The target is the putative mRNA interferase YoeB from Bacteroidota.

Target sequence: MEDETYKLKYSDEYLNHLKKHLKSGQRKVLAKIDSLLDEIETHPTTGTGQVEPLKGYGERNVYSRRIDKKHRLTYEVFEEERYIEILSAYGHYE

Starting nanobody, numbered sequentially along the chain: EVQLVESGGGVVQPGGSLRLSCAASGFTFALFQMYWYRQAAGIERELIARIGFIFNTYYVDSVKGRFTISRDNSENTMYLQMNSLRAEDTGLYYCAKDLRASPVGVDYIWGQGTLVTVSS

All structures and outcomes here come from computation, not from measurement.

## Round 1

The nanobody's Gln33 (CDR1) packs against target Tyr10 and hydrogen-bonds to Glu41. Its Gly52 (CDR2) and Asp98 (CDR3) only graze YoeB, and Pro103 makes no steady contact. What follows from Gln33 to Trp, Gly52 to Ser, Asp98 to Tyr and Pro103 to Met?

Result: Predicted binding is greatly improved, and this becomes the current lead. Trp33 and Ser52 hydrogen-bond to target Asp34, while Tyr98 lies against target Lys7, Leu8 and Tyr10 and bonds to Glu41. Binder Leu99 and Ala101 now pair their backbones with target Tyr10, which probably helps, though no single mutation can take credit.

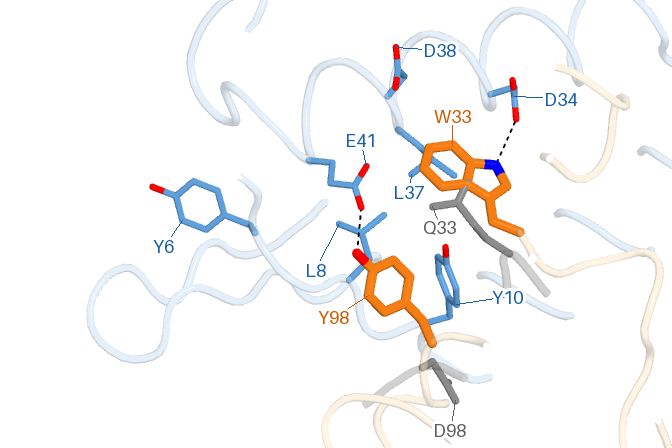
Gln33 to Trp and Asp98 to Tyr near target Tyr10, Asp34 and Glu41, with old side chains gray, new ones orange and target residues blue. Each close-up shows one of several predicted models, with close polar atoms joined by dashes; the text follows the consensus of the predictions, so the two can differ.

## Round 2

Binder Ala30 brushes target Leu22, and Leu31 rests on that helix at Leu18, Lys19 and Leu22. Tyr98 and Leu99 hold YoeB's Tyr10 strand. How do Ala30 to Gly, Leu31 to Ile, Tyr98 to Leu and Leu99 to Arg fare?

Result: The modelled interaction gets weaker. Ile31 still covers the helix, but Leu98 cannot bond to target Glu41, and Arg99 loses the backbone pairing. A loosened strand is one plausible cause.

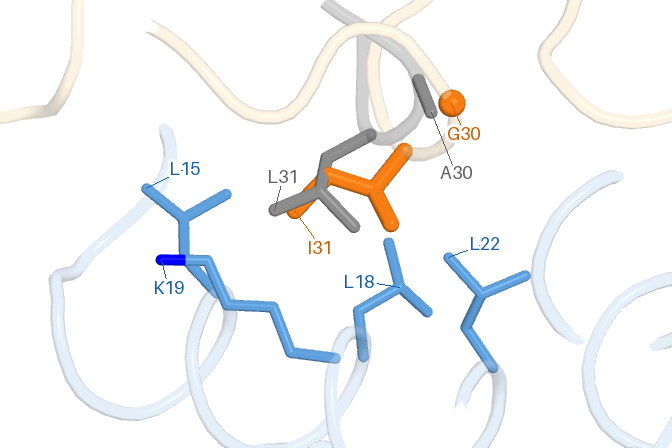
Leu31 to Ile and Ala30 to Gly beside target Leu15, Leu18, Lys19 and Leu22.

## Round 3

Binder Phe32 touches target Tyr10 and Leu15, and Phe53 sits among target Leu18, Leu30, Ile33 and Asp34. What do Phe32 to Leu and Phe53 to Leu do?

Result: Predicted binding is sharply reduced. Leu32 misses target Leu15, and Leu53 hardly reaches its patch. Leucine is hydrophobic, but seems too small to replace one or both rings.

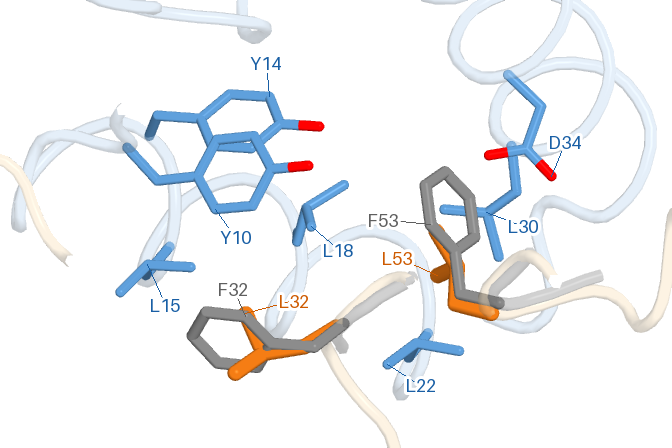
Phe53 to Leu and Phe32 to Leu with target Tyr10, Leu15, Leu18 and Leu30.

## Round 4

Binder Ser52 bonds to target Asp34, and Tyr98 links YoeB's strand with its Glu41. What happens with Ser52 to Tyr and Tyr98 to Met?

Result: The modelled interaction gets much weaker. The nanobody can no longer be placed reliably, so contacts offer no explanation.

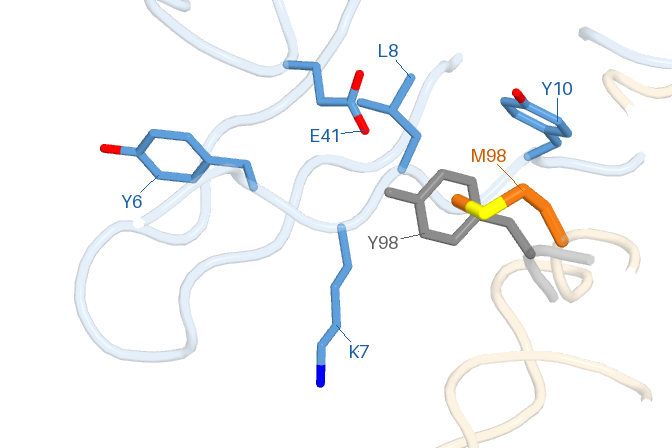
Tyr98 to Met with target Lys7, Leu8, Tyr10 and Glu41.

## Round 5

Binder Leu31 leans on YoeB's Leu18 helix, and Ser52 offers its hydroxyl to target Asp34. What about Leu31 to Trp with Ser52 to Thr?

Result: Predicted binding is greatly reduced, with no dependable placement. Crowding at either position is possible, but only a guess.

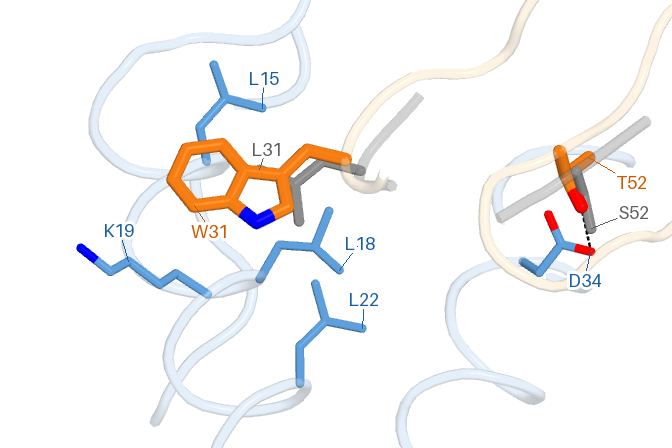
Leu31 to Trp and Ser52 to Thr with target Leu18, Leu22 and Asp34.

## Round 6

Binder Trp33 covers target Asp34, Leu37 and Asp38, while Met103 skims target Lys9. Where do Trp33 to Asn and Met103 to Asp take the design?

Result: The modelled interaction gets stronger, and both mutations join the current lead. Asn33 makes little contact, so the large ring is evidently dispensable. Asp103 forms a backbone hydrogen bond with target Lys9, and binder Leu99 and Ala101 gain packing on target Lys9 and Ser11. A closer CDR3 fit may explain the gain.

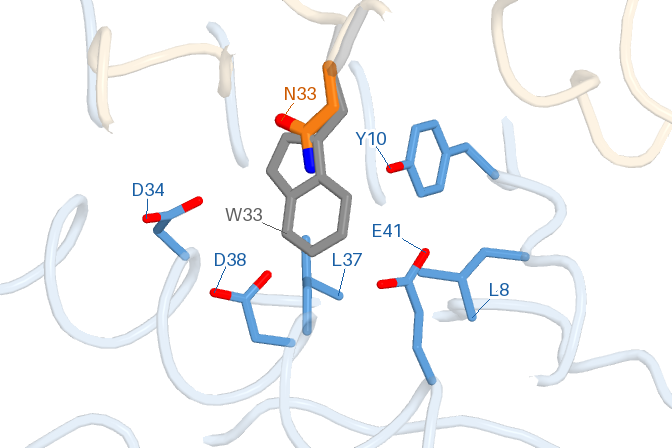
Trp33 to Asn near target Tyr10, Asp34, Leu37 and Asp38.

## Round 7

Binder Phe53 occupies the patch around target Leu30, and Asp107 lightly meets target Lys7. What is the effect of Phe53 to Trp and Asp107 to Asn?

Result: Predicted binding is heavily reduced. No trustworthy arrangement emerges, so the idea that tryptophan overfills the patch stays a conjecture.

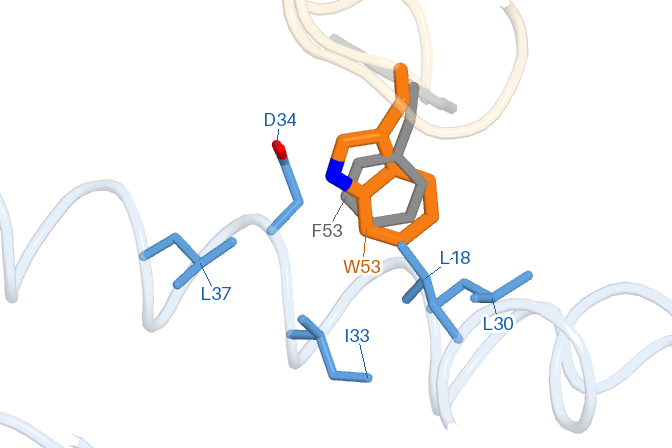
Phe53 to Trp with target Leu18, Leu30, Ile33 and Asp34.

## Round 8

Binder Ile54 touches target Leu30, Ala31 and Asp34, Tyr98 and Leu99 line YoeB's strand, and Arg100 rests on target Leu15. How does the design respond to Ile54 to Val, Tyr98 to Met, Leu99 to Trp and Arg100 to Met?

Result: The modelled interaction gets far weaker. Val54 loses target Ala31, Met98 keeps only target Lys7, and Trp99 finds no steady partner. Both backbone bonds to target Tyr10 vanish, suggesting that CDR3 has slipped.

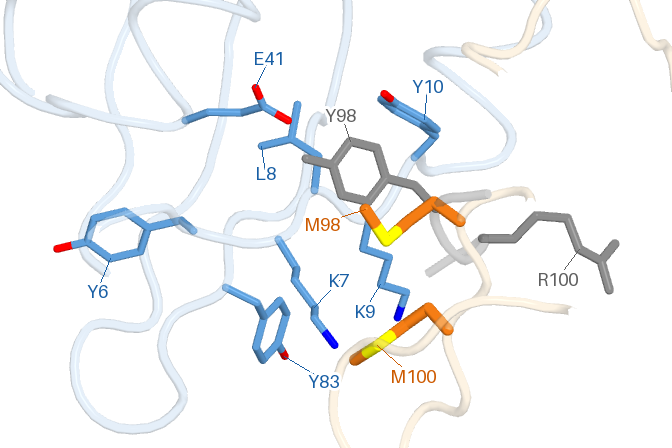
Tyr98 to Met and Arg100 to Met near target Lys7, Lys9 and Tyr10.

## Round 9

Binder Ile54 lies on YoeB's Ala31 helix, and Tyr98 spans target Lys7, Leu8, Tyr10 and Glu41. What comes of Ile54 to Val with Tyr98 to Trp?

Result: Predicted binding is much reduced. Val54 again misses target Ala31, and Trp98 packs only against target Leu8. The shorter side chain, the bulkier ring or both could be responsible.

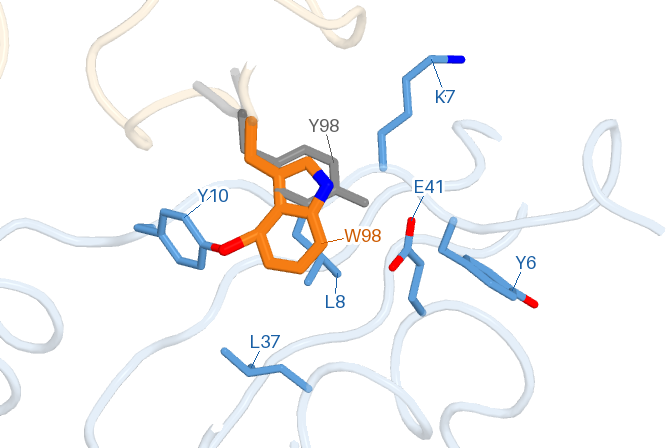
Tyr98 to Trp beside target Leu8, Tyr10 and Glu41.

## Round 10

Binder Leu31 contacts target Leu15, Leu18 and Lys19, while Ile54 contacts target Leu30, Ala31 and Asp34. How do Leu31 to Tyr and Ile54 to Tyr compare with the current lead?

Result: The modelled interaction gets weaker. Both tyrosines keep those partners, Tyr31 adds target Leu22, and Tyr54 bonds to the backbone of target Arg27. These contacts do not account for the decline.

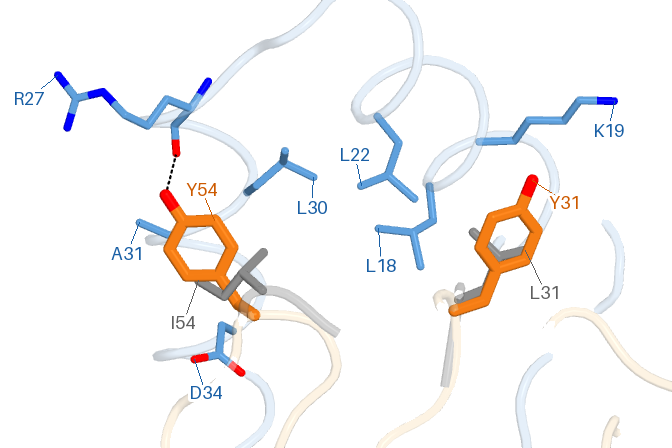
Leu31 to Tyr and Ile54 to Tyr with target Leu22, Arg27 and Leu30.

## Round 11

At target Asp34, binder Asn33 makes faint contact, Ile54 packs and Asn56 hydrogen-bonds. Tyr98 bonds to target Glu41. What do Asn33 to Asp, Ile54 to Trp, Asn56 to Tyr and Tyr98 to Lys bring?

Result: Predicted binding is steeply reduced, although Lys98 forms a salt bridge with target Glu41. Asp33 puts negative charge beside target Asp34, and Tyr56 gives up the bond to it, which together may outweigh the bridge.

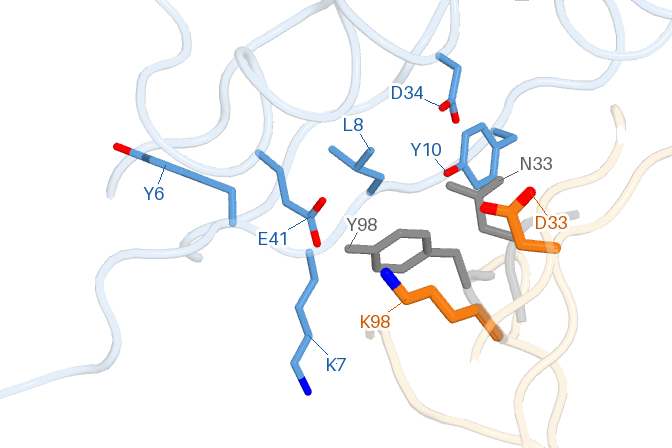
Tyr98 to Lys and Asn33 to Asp near target Asp34 and Glu41.

## Round 12

Binder Phe53 reaches target Ile33 in the hydrophobic patch. Ala101 pairs with target Tyr10 and touches Ser11 and Glu85. What changes with Phe53 to Tyr and Ala101 to His?

Result: The modelled interaction gets much weaker. Tyr53 gains hydrogen bonds but loses target Ile33. His101 bonds to target Glu85, while CDR3 sheds backbone bonds to target Lys9 and Tyr10. The new polar contacts apparently cannot compensate.

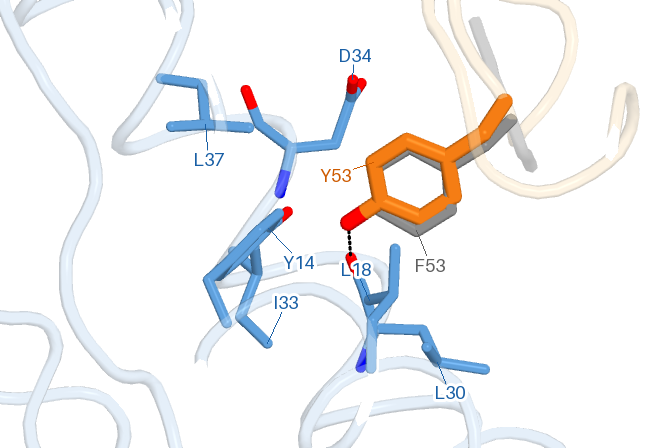
Phe53 to Tyr among target Leu18, Leu30, Ile33 and Asp34.

## Round 13

Binder Phe32 lies against target Tyr10 and Leu15, and Phe55 has no lasting contact. What happens after Phe32 to Tyr and Phe55 to Gly?

Result: Predicted binding is improved, and the current lead takes both mutations. Tyr32 keeps the same partners and Gly55 gains none, so the contacts leave the gain unexplained.

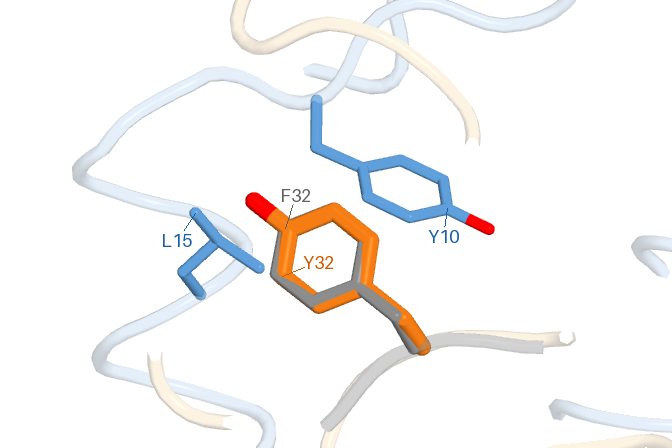
Phe32 to Tyr beside target Tyr10 and Leu15.

## Round 14

Binder Tyr98 packs along YoeB's strand and bonds to its Glu41, while Arg100 touches target Leu15. How do Tyr98 to Glu and Arg100 to Asn fare?

Result: Predicted binding is essentially unchanged, and the current lead stays. Glu98 sits near the like-charged target Glu41, which loses its bond from binder Tyr35. A new hydrogen bond from Glu98 to target Tyr10 may compensate. Asn100 makes only glancing contact.

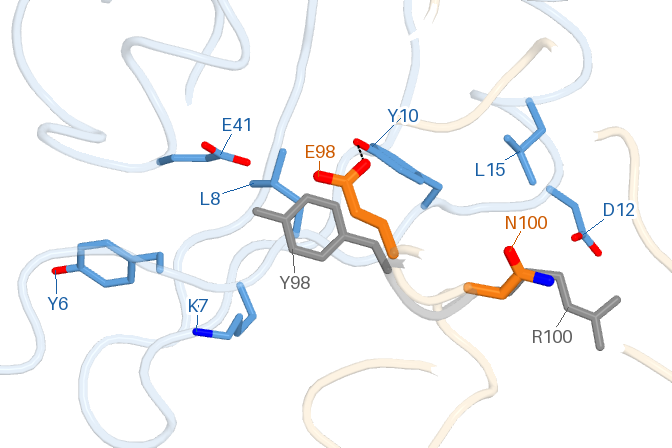
Tyr98 to Glu and Arg100 to Asn with target Tyr10, Leu15 and Glu41.

## Round 15

Binder Ala30 grazes target Leu22, Ser52 bonds to target Asp34, and Asp103 and Tyr108 meet target Lys9 and Lys7, respectively. What follows from Ala30 to Leu, Ser52 to His, Asp103 to Glu and Tyr108 to Asp?

Result: The modelled interaction gets far weaker. His52 still bonds to target Asp34 and Asp108 gains a salt bridge to target Lys7, but Glu103 disengages. Bulk at position 52 may contribute, though the contacts do not settle it.

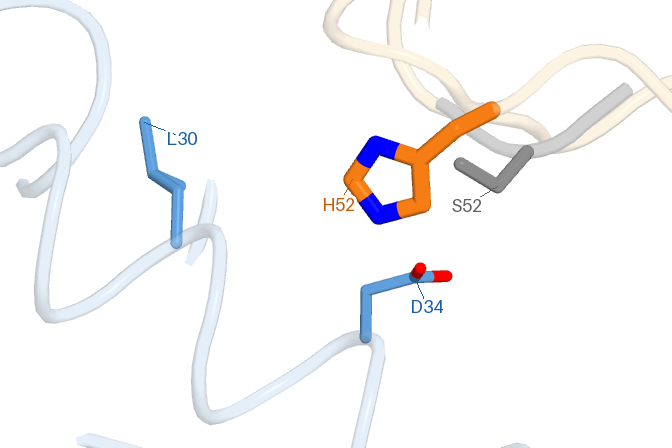
Ser52 to His beside target Leu30 and Asp34.

## Round 16

Binder Ala30 and Leu31 face YoeB's Leu22 helix, while Tyr98 and Ala101 engage target Tyr10. What do Ala30 to Met, Leu31 to Thr, Tyr98 to Ile and Ala101 to Val do?

Result: Predicted binding is greatly reduced. Met30 reaches target Leu22, but Thr31 retains only target Leu18. Ile98 loses target Lys7 and Glu41, and the backbone bonds to target Lys9 disappear. The cost is probably shared between helix and strand.

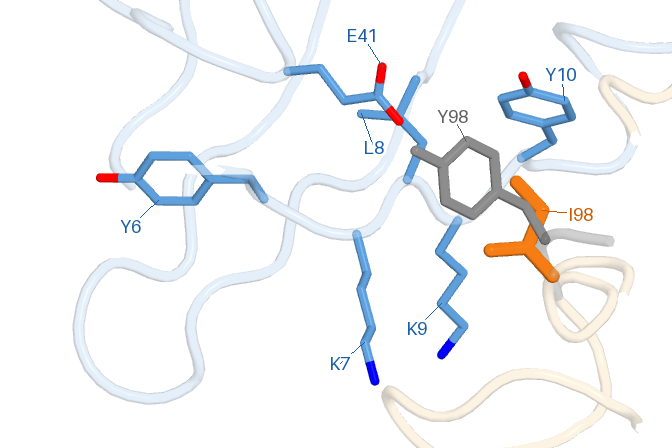
Tyr98 to Ile near target Lys7, Leu8, Tyr10 and Glu41.

## Round 17

Binder Leu99 rests on target Lys9 and pairs with Tyr10, and Arg100 meets target Leu15. What about Leu99 to Pro and Arg100 to Asn?

Result: The modelled interaction stays about level, and neither mutation is kept. Pro99 preserves both the packing and the backbone bond, presumably through its carbonyl, since proline has no amide hydrogen. Asn100 settles against target Tyr10.

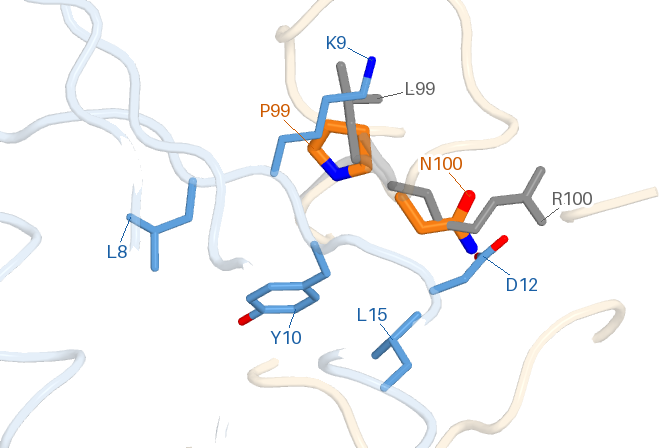
Leu99 to Pro and Arg100 to Asn with target Lys9, Tyr10 and Leu15.

## Round 18

Binder Ser52, Arg100, Ala101 and Gly105 engage target Asp34, Leu15, Tyr10 and Lys9, respectively. What is the effect of Ser52 to Asn, Arg100 to Ala, Ala101 to Gln and Gly105 to Tyr?

Result: Predicted binding is sharply reduced. Asn52 keeps its bond, and Tyr105 reaches target Glu81 and Tyr83. However, Ala100 leaves target Leu15 and positions 101 and 105 lose their backbone bonds, suggesting a displaced CDR3.

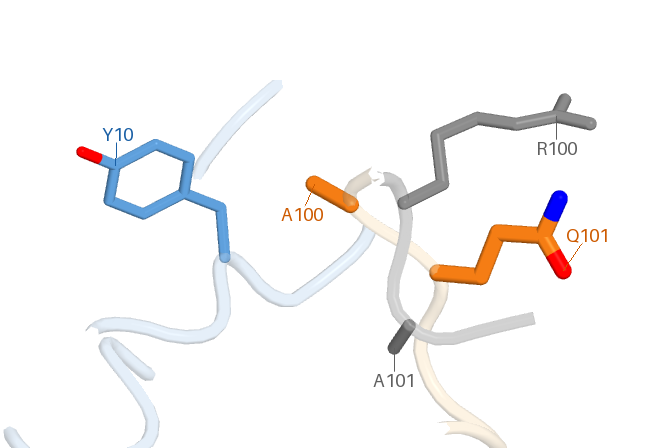
Ala101 to Gln and Arg100 to Ala near target Tyr10, with the old binder laid onto the new pose.

## What the predictions favor

The best design comes from round 13, with predicted binding greatly improved over the start. It carries Phe32 to Tyr, Gln33 to Asn, Gly52 to Ser, Phe55 to Gly, Asp98 to Tyr and Pro103 to Asp.

Final sequence: EVQLVESGGGVVQPGGSLRLSCAASGFTFALYNMYWYRQAAGIERELIARISFIGNTYYVDSVKGRFTISRDNSENTMYLQMNSLRAEDTGLYYCAKYLRASDVGVDYIWGQGTLVTVSS

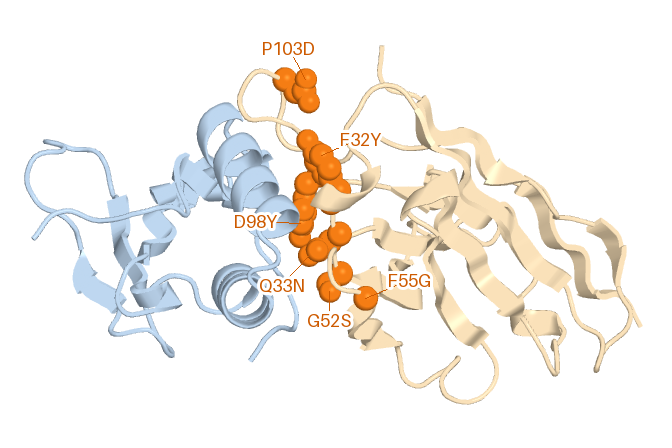
The final complex, with the target pale blue, the binder pale orange and side chains that differ from the start as orange spheres.

Because mutations always come in groups, each preference is an inference. On YoeB's helices, the predictions favor fitted, largely hydrophobic side chains: the binder's Leu31, Tyr32, Phe53 and Ile54. Around target Asp34 they favor small, neutral, polar ones, namely Asn33, Ser52 and Asn56, while binder Arg50 pairs with target Asp38.

Along target Lys9 and Tyr10, they favor backbone hydrogen bonds from CDR3, with leucine or proline at 99, small residues at 101 and 105, and aspartate at 103. Binder Tyr98 suits the space between the strand and target Glu41, although glutamate does about as well alongside Asn100.

The predictions argue against enlarging binder Ser52 or Ala101, replacing Phe53, placing negative charge beside target Asp34, or trading the strand's backbone bonds for new side-chain contacts.